Engineer: The target is a bacterial cupin type-1 domain-containing protein, and the binder is a nanobody, numbered sequentially rather than by an antibody scheme.

Target sequence: MFLLTGLSVSGQSIKPDASGFITAEPEDMALGEDGVNQVVITGNPSKPGIYVLRVRFGPGRMSRPHFHDQDRFITVVKGTWWVSLGPGSEVFDPDKTVPVKEGSFVKHPAGGHHYDGAKDEAVIVQIMGMGPVKTTRINP

Starting design: EVQLVESGGGLVQAGGSLRLSCAASGSDYRPDSMGWYRQAPGKQRVVVASITSGGSTNYSNSVKGRFTISRDNAKNTVYLQMNSLKPEDTAVYYCWLLDDVFTRYWGQGTQVTVSS

Backbone model:
């Protein structure tokens, strides 16, 4: 049994079968409607190894400027993800974010400053990376 | 770092009430949302309730109408008022906090035991 530090807000548990395969249907990854919710599909972002998360940003929810010490690879699963432009991402300004449509791929490189999230509509993204990953806030 | 300190757990008879508190402390963080999970013996950890900084709440179906989540933004404290407690509410209750860069922090947990 694997207890993860990044347990889902919904309390869903996704476990490999006896042969190590994981199948997770949308209802197994159910995410709440308000706020920002995530579920760990596999791995643990705080430990060595590949991890995969799903994150739902509720309407109007955006992260503030930050960076990670490892690359993160993002697929937009549903909705439109609003992301900051590259080198200018130290000051939070939602009006300077650009839309990334459903189905798109985004790489946030290690050390890359960014902020991102939802505007009028919720968005679901899937994030993969190599742990451990540390997040650092950028204070203006 | 953010530290979460839970209090208010204990032993209570069925039909009784408890109020859990969770105070967040630390430097250089901005809370986005807070909430509670619980883990009953031999079961997986499940959602109980959450509240955003703007006051929007969410509850699991098993606690709706009996539990009320609230927060004091000035004290960075979240509360869970638990009324009409049942034996199936027996669990370790974990506070969590999500900051504005979406890092999630966990408390140590507080035991709630509901006896018949």
């Amino acid at each position: 049994m694997f207890l993860l530090t990044g347990l889902s807000v919904s309390g869903q548990s996704i476990k490999p079968d006896a042969s190590g395969f994981i199948t997770a249907e949308p209802e197994d990854m159910a995410l709440g409607e308000d706020g920002v919710n995530q579920v760990v599909i596999t791995g643990n972002p705080s430990k060595p190894g590949i991890y995969v998360l799903r994150v739902r940003f509720g309407p109007g929810r955006m992260s503030r400027p930050h960076f990670h010490d490892q690359d993160r690879f993002i697929t937009v699963v549903k909705g439109t993800w609003w992301v900051s432009l590259g080198p200018g991402s130290e000051v939070f300004d939602p009006d300077k974010t650009v839309p990334v449509k459903e189905g798109s791929f985004v790489k946030h490189p290690a050390g890359g400053h960014h902020y991102d999230g939802a505007k009028d509509e919720a968005v679901i993204v899937q994030i993969m990376g190599m742990g451990p990953v540390k997040t650092t806030r950028i204070n203006p | 770092e953010v530290q979460l300190v839970e209090s208010g757990g204990g032993l209570v008879q069925a039909g009784g009430s408890l109020r859990l508190s969770c105070a967040a402390s630390g430097s250089d963080y901005r809370p986005d949302s807070m909430g509670w999970y619980r883990q009953a013996p031999g079961k997986q950890r499940v959602v109980v309730a959450s509240i955003t900084s703007g006051g929007s709440t969410n509850y699991s179906n098993s606690v709706k109408g009996r539990f009320t989540i609230s927060r004091d933004n000035a004290k960075n404290t979240v509360y869970l008022q638990m009324n009409s407690l049942k034996p199936e509410d027996t669990a370790v209750y974990y506070c969590w906090l999500l900051d504005d860069v979406f890092t999630r922090y966990w408390g140590q947990g507080t035991q709630v035991t509901v006896s018949s």

How does it sit?

Analyst: All structures and outcomes here are model predictions, with no experiment behind them. The binder's CDR3 makes most of the contacts. Its L98 rests on target V36, and its F102 on V36, F57, M62 and S63. Binder D100 pairs backbones with target R64 and forms a salt bridge with R137, while V101 lies against R64, H66, T135 and R137. Binder R104 hydrogen-bonds to the backbone of target V36.

In CDR1, D32 forms a salt bridge with target R61, and R30 lies against the like-charged R137. The framework touches target L7 and V9.

Engineer: Trial 1 is Y29→W/D99→H/F102→L, in CDR1 and CDR3. What happens?

Analyst: It is far inferior by the score, and the starting design stays the parent, the best so far. Binder Y29 and D99 only graze target R137, whereas F102 covers the patch around V36 and F57. The variant cannot be placed reliably, so its contacts are unknown and no single substitution can be blamed.

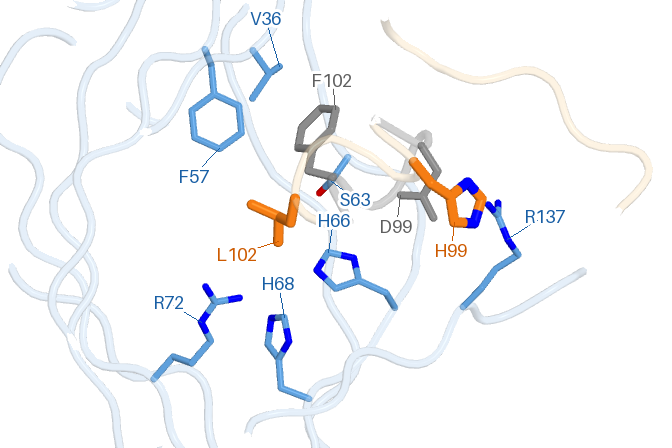
F102→L and D99→H laid onto the parent's pose near target V36, F57 and R137, with old side chains gray, new ones orange and target residues blue. Each close-up shows one of several predicted models, with close polar atoms joined by dashes; some don't hold up in repeat predictions, and the text doesn't count them.

Engineer: What about D32→N alone in trial 2?

Analyst: It is predicted to bind more weakly and is dropped. The neutral amide gives up the salt bridge to target R61 and rests on V36. The pose moves: CDR2 gains contact with target G35 and D34, but binder F102 leaves M62 and R104 loses its backbone hydrogen bond. The charge pair may help hold this particular pose.

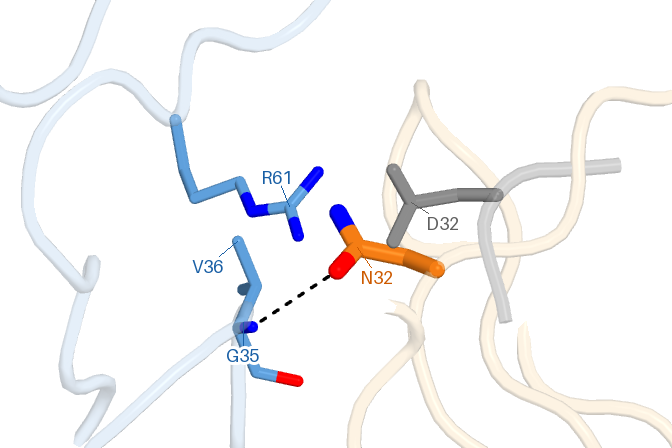
D32→N with target G35, V36 and R61.

Engineer: Trial 3 combines D28→N/D32→N with L98→F in CDR3.

Analyst: Computed binding falls sharply, so the parent stands. Binder D28 only brushes target R137 and N139, D32 pairs with R61, and L98 sits on V36. Removing acids near arginines while enlarging a contact residue could all contribute, but there is no trustworthy pose to check.

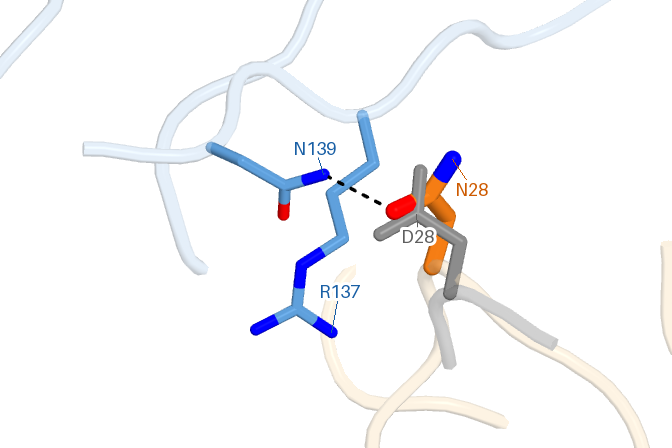
D28→N with target R137 and N139.

Engineer: And trial 4, D32→T/S33→Q/R104→F?

Analyst: This is superior by the score and becomes the parent. Binder T32 has no stable contact, so the R61 bridge is evidently dispensable in this combination. Where S33 made no lasting contact, Q33 reaches target G35 and hydrogen-bonds to the V36 backbone, the partner R104 used to have. Binder F104 lies against target N37 and Q38 and pairs backbones with V9.

The pose shifts, adding contacts that include a hydrogen bond from binder S56 to target D34. Glutamine's reach and the ring's broad face plausibly suit this strand, though their effects cannot be separated.

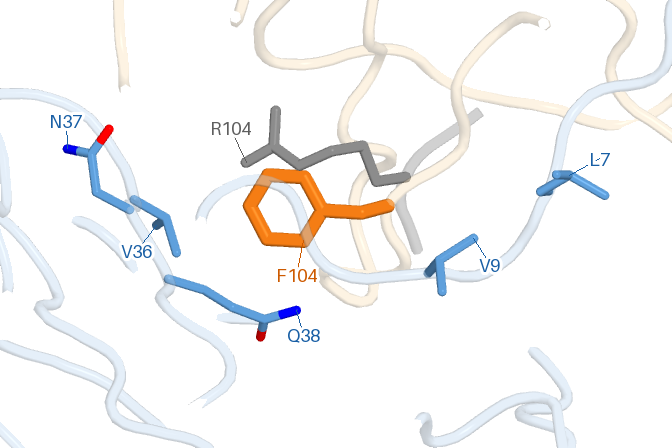
R104→F with target L7, V9, V36, N37 and Q38.

Engineer: Trial 5 puts G54→D into CDR2.

Analyst: Computed binding goes up, and D54 is carried forward. The glycine has no regular partner, but the aspartate forms a salt bridge with target R61, and binder S56 also settles against D34. The likely benefit is that R61 has an opposite charge beside it again, now from a different loop.

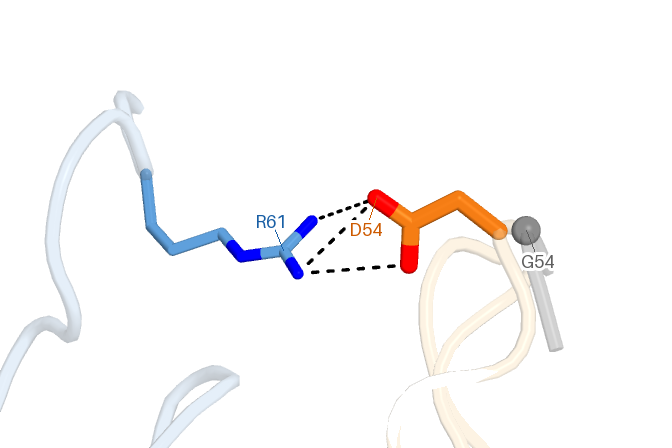
G54→D with target R61.

Engineer: How does trial 6 fare, with D54→S/V101→I/F102→Y?

Analyst: The set is expected to hurt and is not kept. Binder S54 hardly reaches target R61, so that bridge is gone. Binder I101 keeps valine's partners, and Y102 keeps most of phenylalanine's while adding a hydrogen bond to the target M62 backbone. Elsewhere, binder D28 gains a salt bridge to R137 and V47 loses a hydrogen bond to Q12. Given trial 5, losing D54 is the likeliest cost, though it is not isolated here.

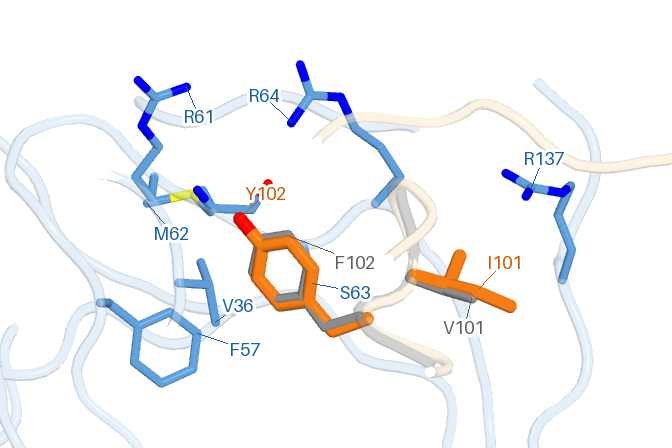
F102→Y and V101→I with target V36, F57, M62, R64 and R137.

Engineer: Trial 7 takes F102→L by itself.

Analyst: Predicted binding is about unchanged, and the parent keeps F102. Leucine gives up target R61 and M62 but holds V36, F57 and S63, while binder Q33 gains a hydrogen bond to N37. This patch seems to need hydrophobic bulk without requiring a ring.

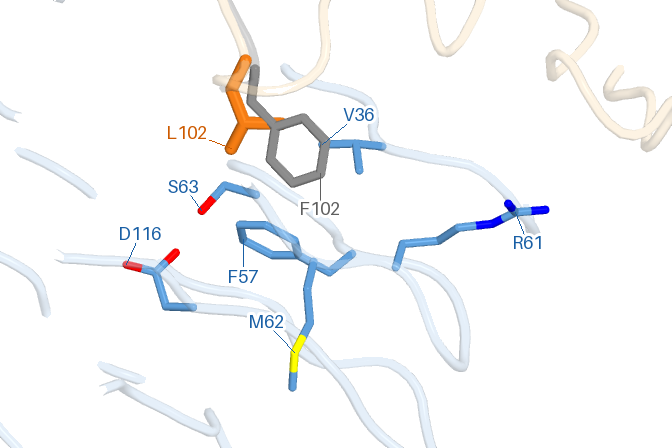
F102→L with target V36, F57, R61, M62 and S63.

Engineer: Trial 8 is Y105→L, at the end of CDR3.

Analyst: It is inferior by the score, so tyrosine stays. Binder Y105 only skims target G6 and L7, and leucine makes no persistent contact. So small a change in contacts does not explain the loss.

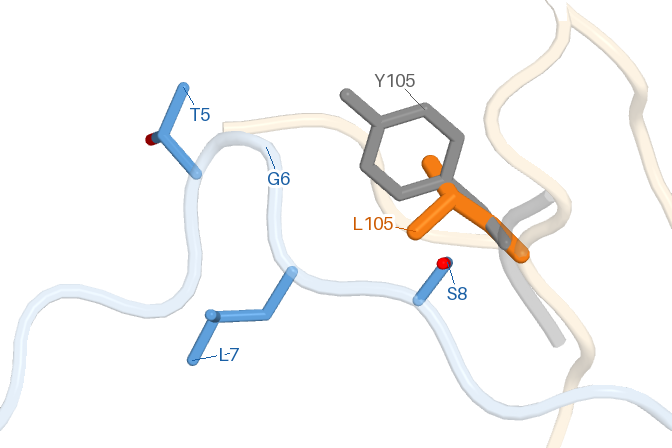
Y105→L with target T5, G6, L7 and S8.

Engineer: What does D99→E do in trial 9?

Analyst: It is predicted to bind much more weakly and is rejected. In this parent, binder D99 forms a salt bridge with target R137. Glutamate keeps the charge and adds one methylene, yet no dependable pose emerges. Aspartate's short reach may matter for the bridge or for the loop's shape.

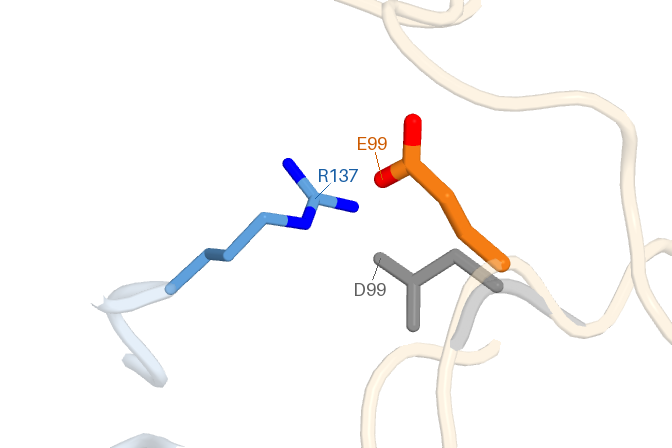
D99→E laid onto the parent's pose beside target R137.

Engineer: Trial 10 tries P31→V/W96→V/F102→L.

Analyst: Computed binding rises greatly, making this the new parent. Position 31 has no stable target contact before or after. Binder W96 grazes target V36 and N37, V96 has no steady partner, and L102 again holds V36, F57 and S63.

The pose shifts. Binder Q33 and framework Y37 both gain hydrogen bonds to target N37, while contacts with G35, K15 and Q12 are lost. Since F102→L alone is neutral, the gain probably involves the other substitutions. Removing the bulky tryptophan may let Y37 approach, but that is an inference.

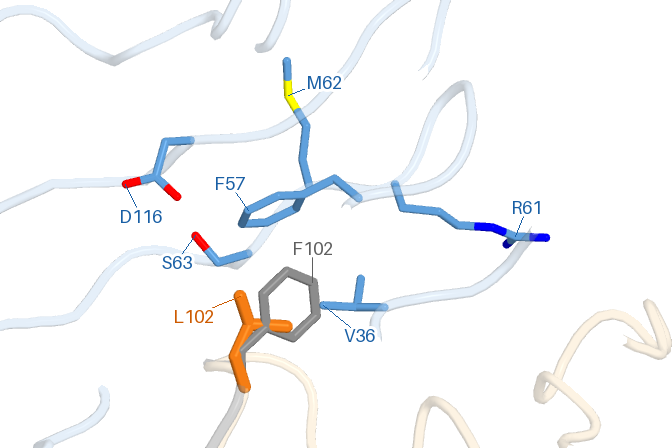
F102→L with target V36, F57, R61, M62 and S63.

Engineer: What comes of T52→E/D99→Q/L102→K in trial 11?

Analyst: These are expected to hurt badly, and none is kept. In the parent, binder T52 leans on target R61, D99 pairs with R137, and L102 covers V36 and F57. The variant's placement is too uncertain to read. Glutamine cannot form the salt bridge, and lysine brings charge to a hydrophobic patch, so either could be costly.

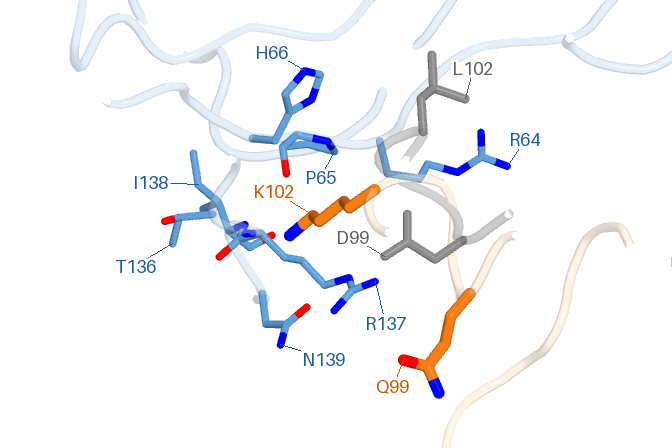
L102→K and D99→Q laid onto the parent's pose near target R64, H66 and R137.

Engineer: Trial 12 is Q33→N/D99→E/V101→Q.

Analyst: By the score it is far inferior, and the parent remains. Again there is no credible pose. Asparagine may be too short for Q33's hydrogen bonds to target V36 and N37, and glutamine may fit poorly in V101's place among R64, H66, T135 and R137. But D99→E is damaging alone, so this says little about the other two.

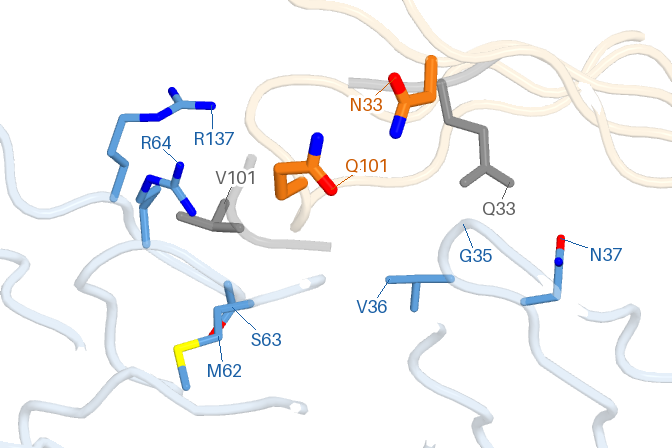
V101→Q and Q33→N laid onto the parent's pose near target V36, N37, R64 and R137.

Engineer: And R30→G/L98→I/F104→T, in trial 13?

Analyst: Much weaker binding is predicted, so the set is discarded. Glycine removes the like-charge contact with target R137, and binder Y29 moves against that arginine. However, I98 scarcely meets target V36, and T104 only brushes Q38. As the pose shifts, binder Y37 loses its hold on N37 and Q38. Poorer packing along this strand probably outweighs any relief from repulsion.

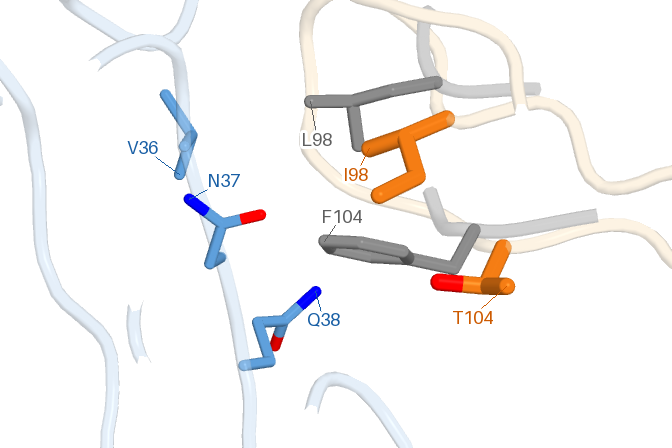
F104→T and L98→I with target V36, N37 and Q38.

Engineer: Trial 14 makes S50→P/D100→Y/F104→M.

Analyst: Computed binding drops steeply, leaving the parent in place. Binder P50, like the serine, is marginal to target D34 and N37. Binder Y100 keeps the backbone pairing and packing with R64 but loses the R137 salt bridge, and M104 holds Q38 without N37. Binder Y37 also leaves N37, and N58 loses a hydrogen bond to D34. With several losses together, the cause is unresolved.

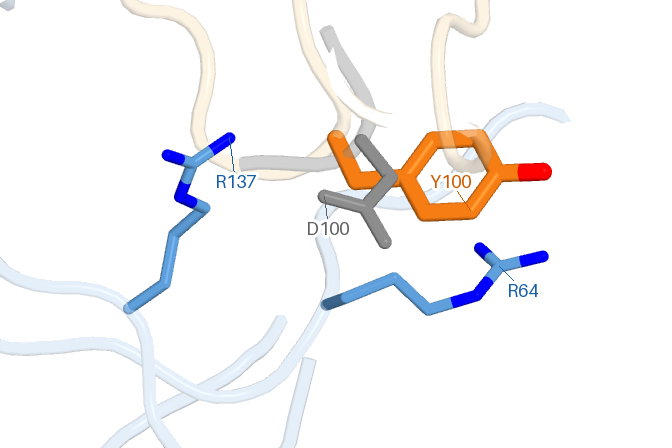
D100→Y with target R64 and R137.

Engineer: Trial 15 changes just one residue, F104→E.

Analyst: It is expected to hurt greatly and is not adopted. Glutamate hydrogen-bonds to target Q38 but loses the ring's packing on N37 and Q38. The pose moves, and binder Y37 loses both those partners, despite new contacts from D28 and S56. Threonine and methionine at 104 also accompany Y37 leaving N37, which suggests the ring supports that neighboring contact.

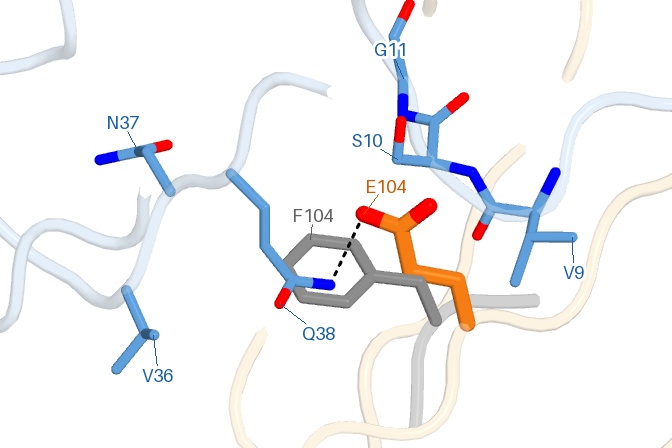
F104→E with target V9, V36, N37 and Q38.

Engineer: Which design is best overall?

Analyst: The one from trial 10, carrying P31→V/D32→T/S33→Q/G54→D/W96→V/F102→L/R104→F. It is predicted to bind far more tightly than the start, with a confidently modelled interface.

Final sequence: EVQLVESGGGLVQAGGSLRLSCAASGSDYRVTQMGWYRQAPGKQRVVVASITSDGSTNYSNSVKGRFTISRDNAKNTVYLQMNSLKPEDTAVYYCVLLDDVLTFYWGQGTQVTVSS

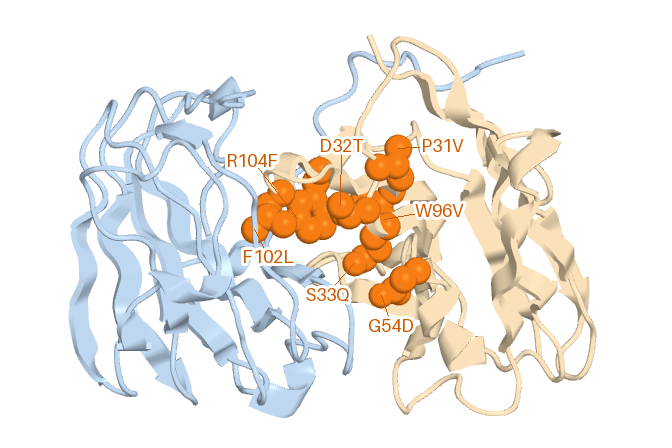
The whole final complex, with the target pale blue, the binder pale orange and side chains that differ from the start as orange spheres.

Engineer: So what does this target want from a binder?

Analyst: The predictions favor short acids facing its arginines: binder D54 for R61, and D99 and D100 for R137. They favor hydrophobic side chains at binder 98, 101 and 102, with either leucine or phenylalanine at 102 covering target V36 and F57. Along the target's V36 to Q38 strand, they favor hydrogen bonds from binder Q33 and Y37 and an aromatic ring at 104, possibly helped by a small residue at 96.

The clearest things to avoid are lengthening D99, putting an acid at 104 and swapping Y105 for leucine. Combined substitutions also caution against removing the acids at 54 and 100 or placing a charge at 102.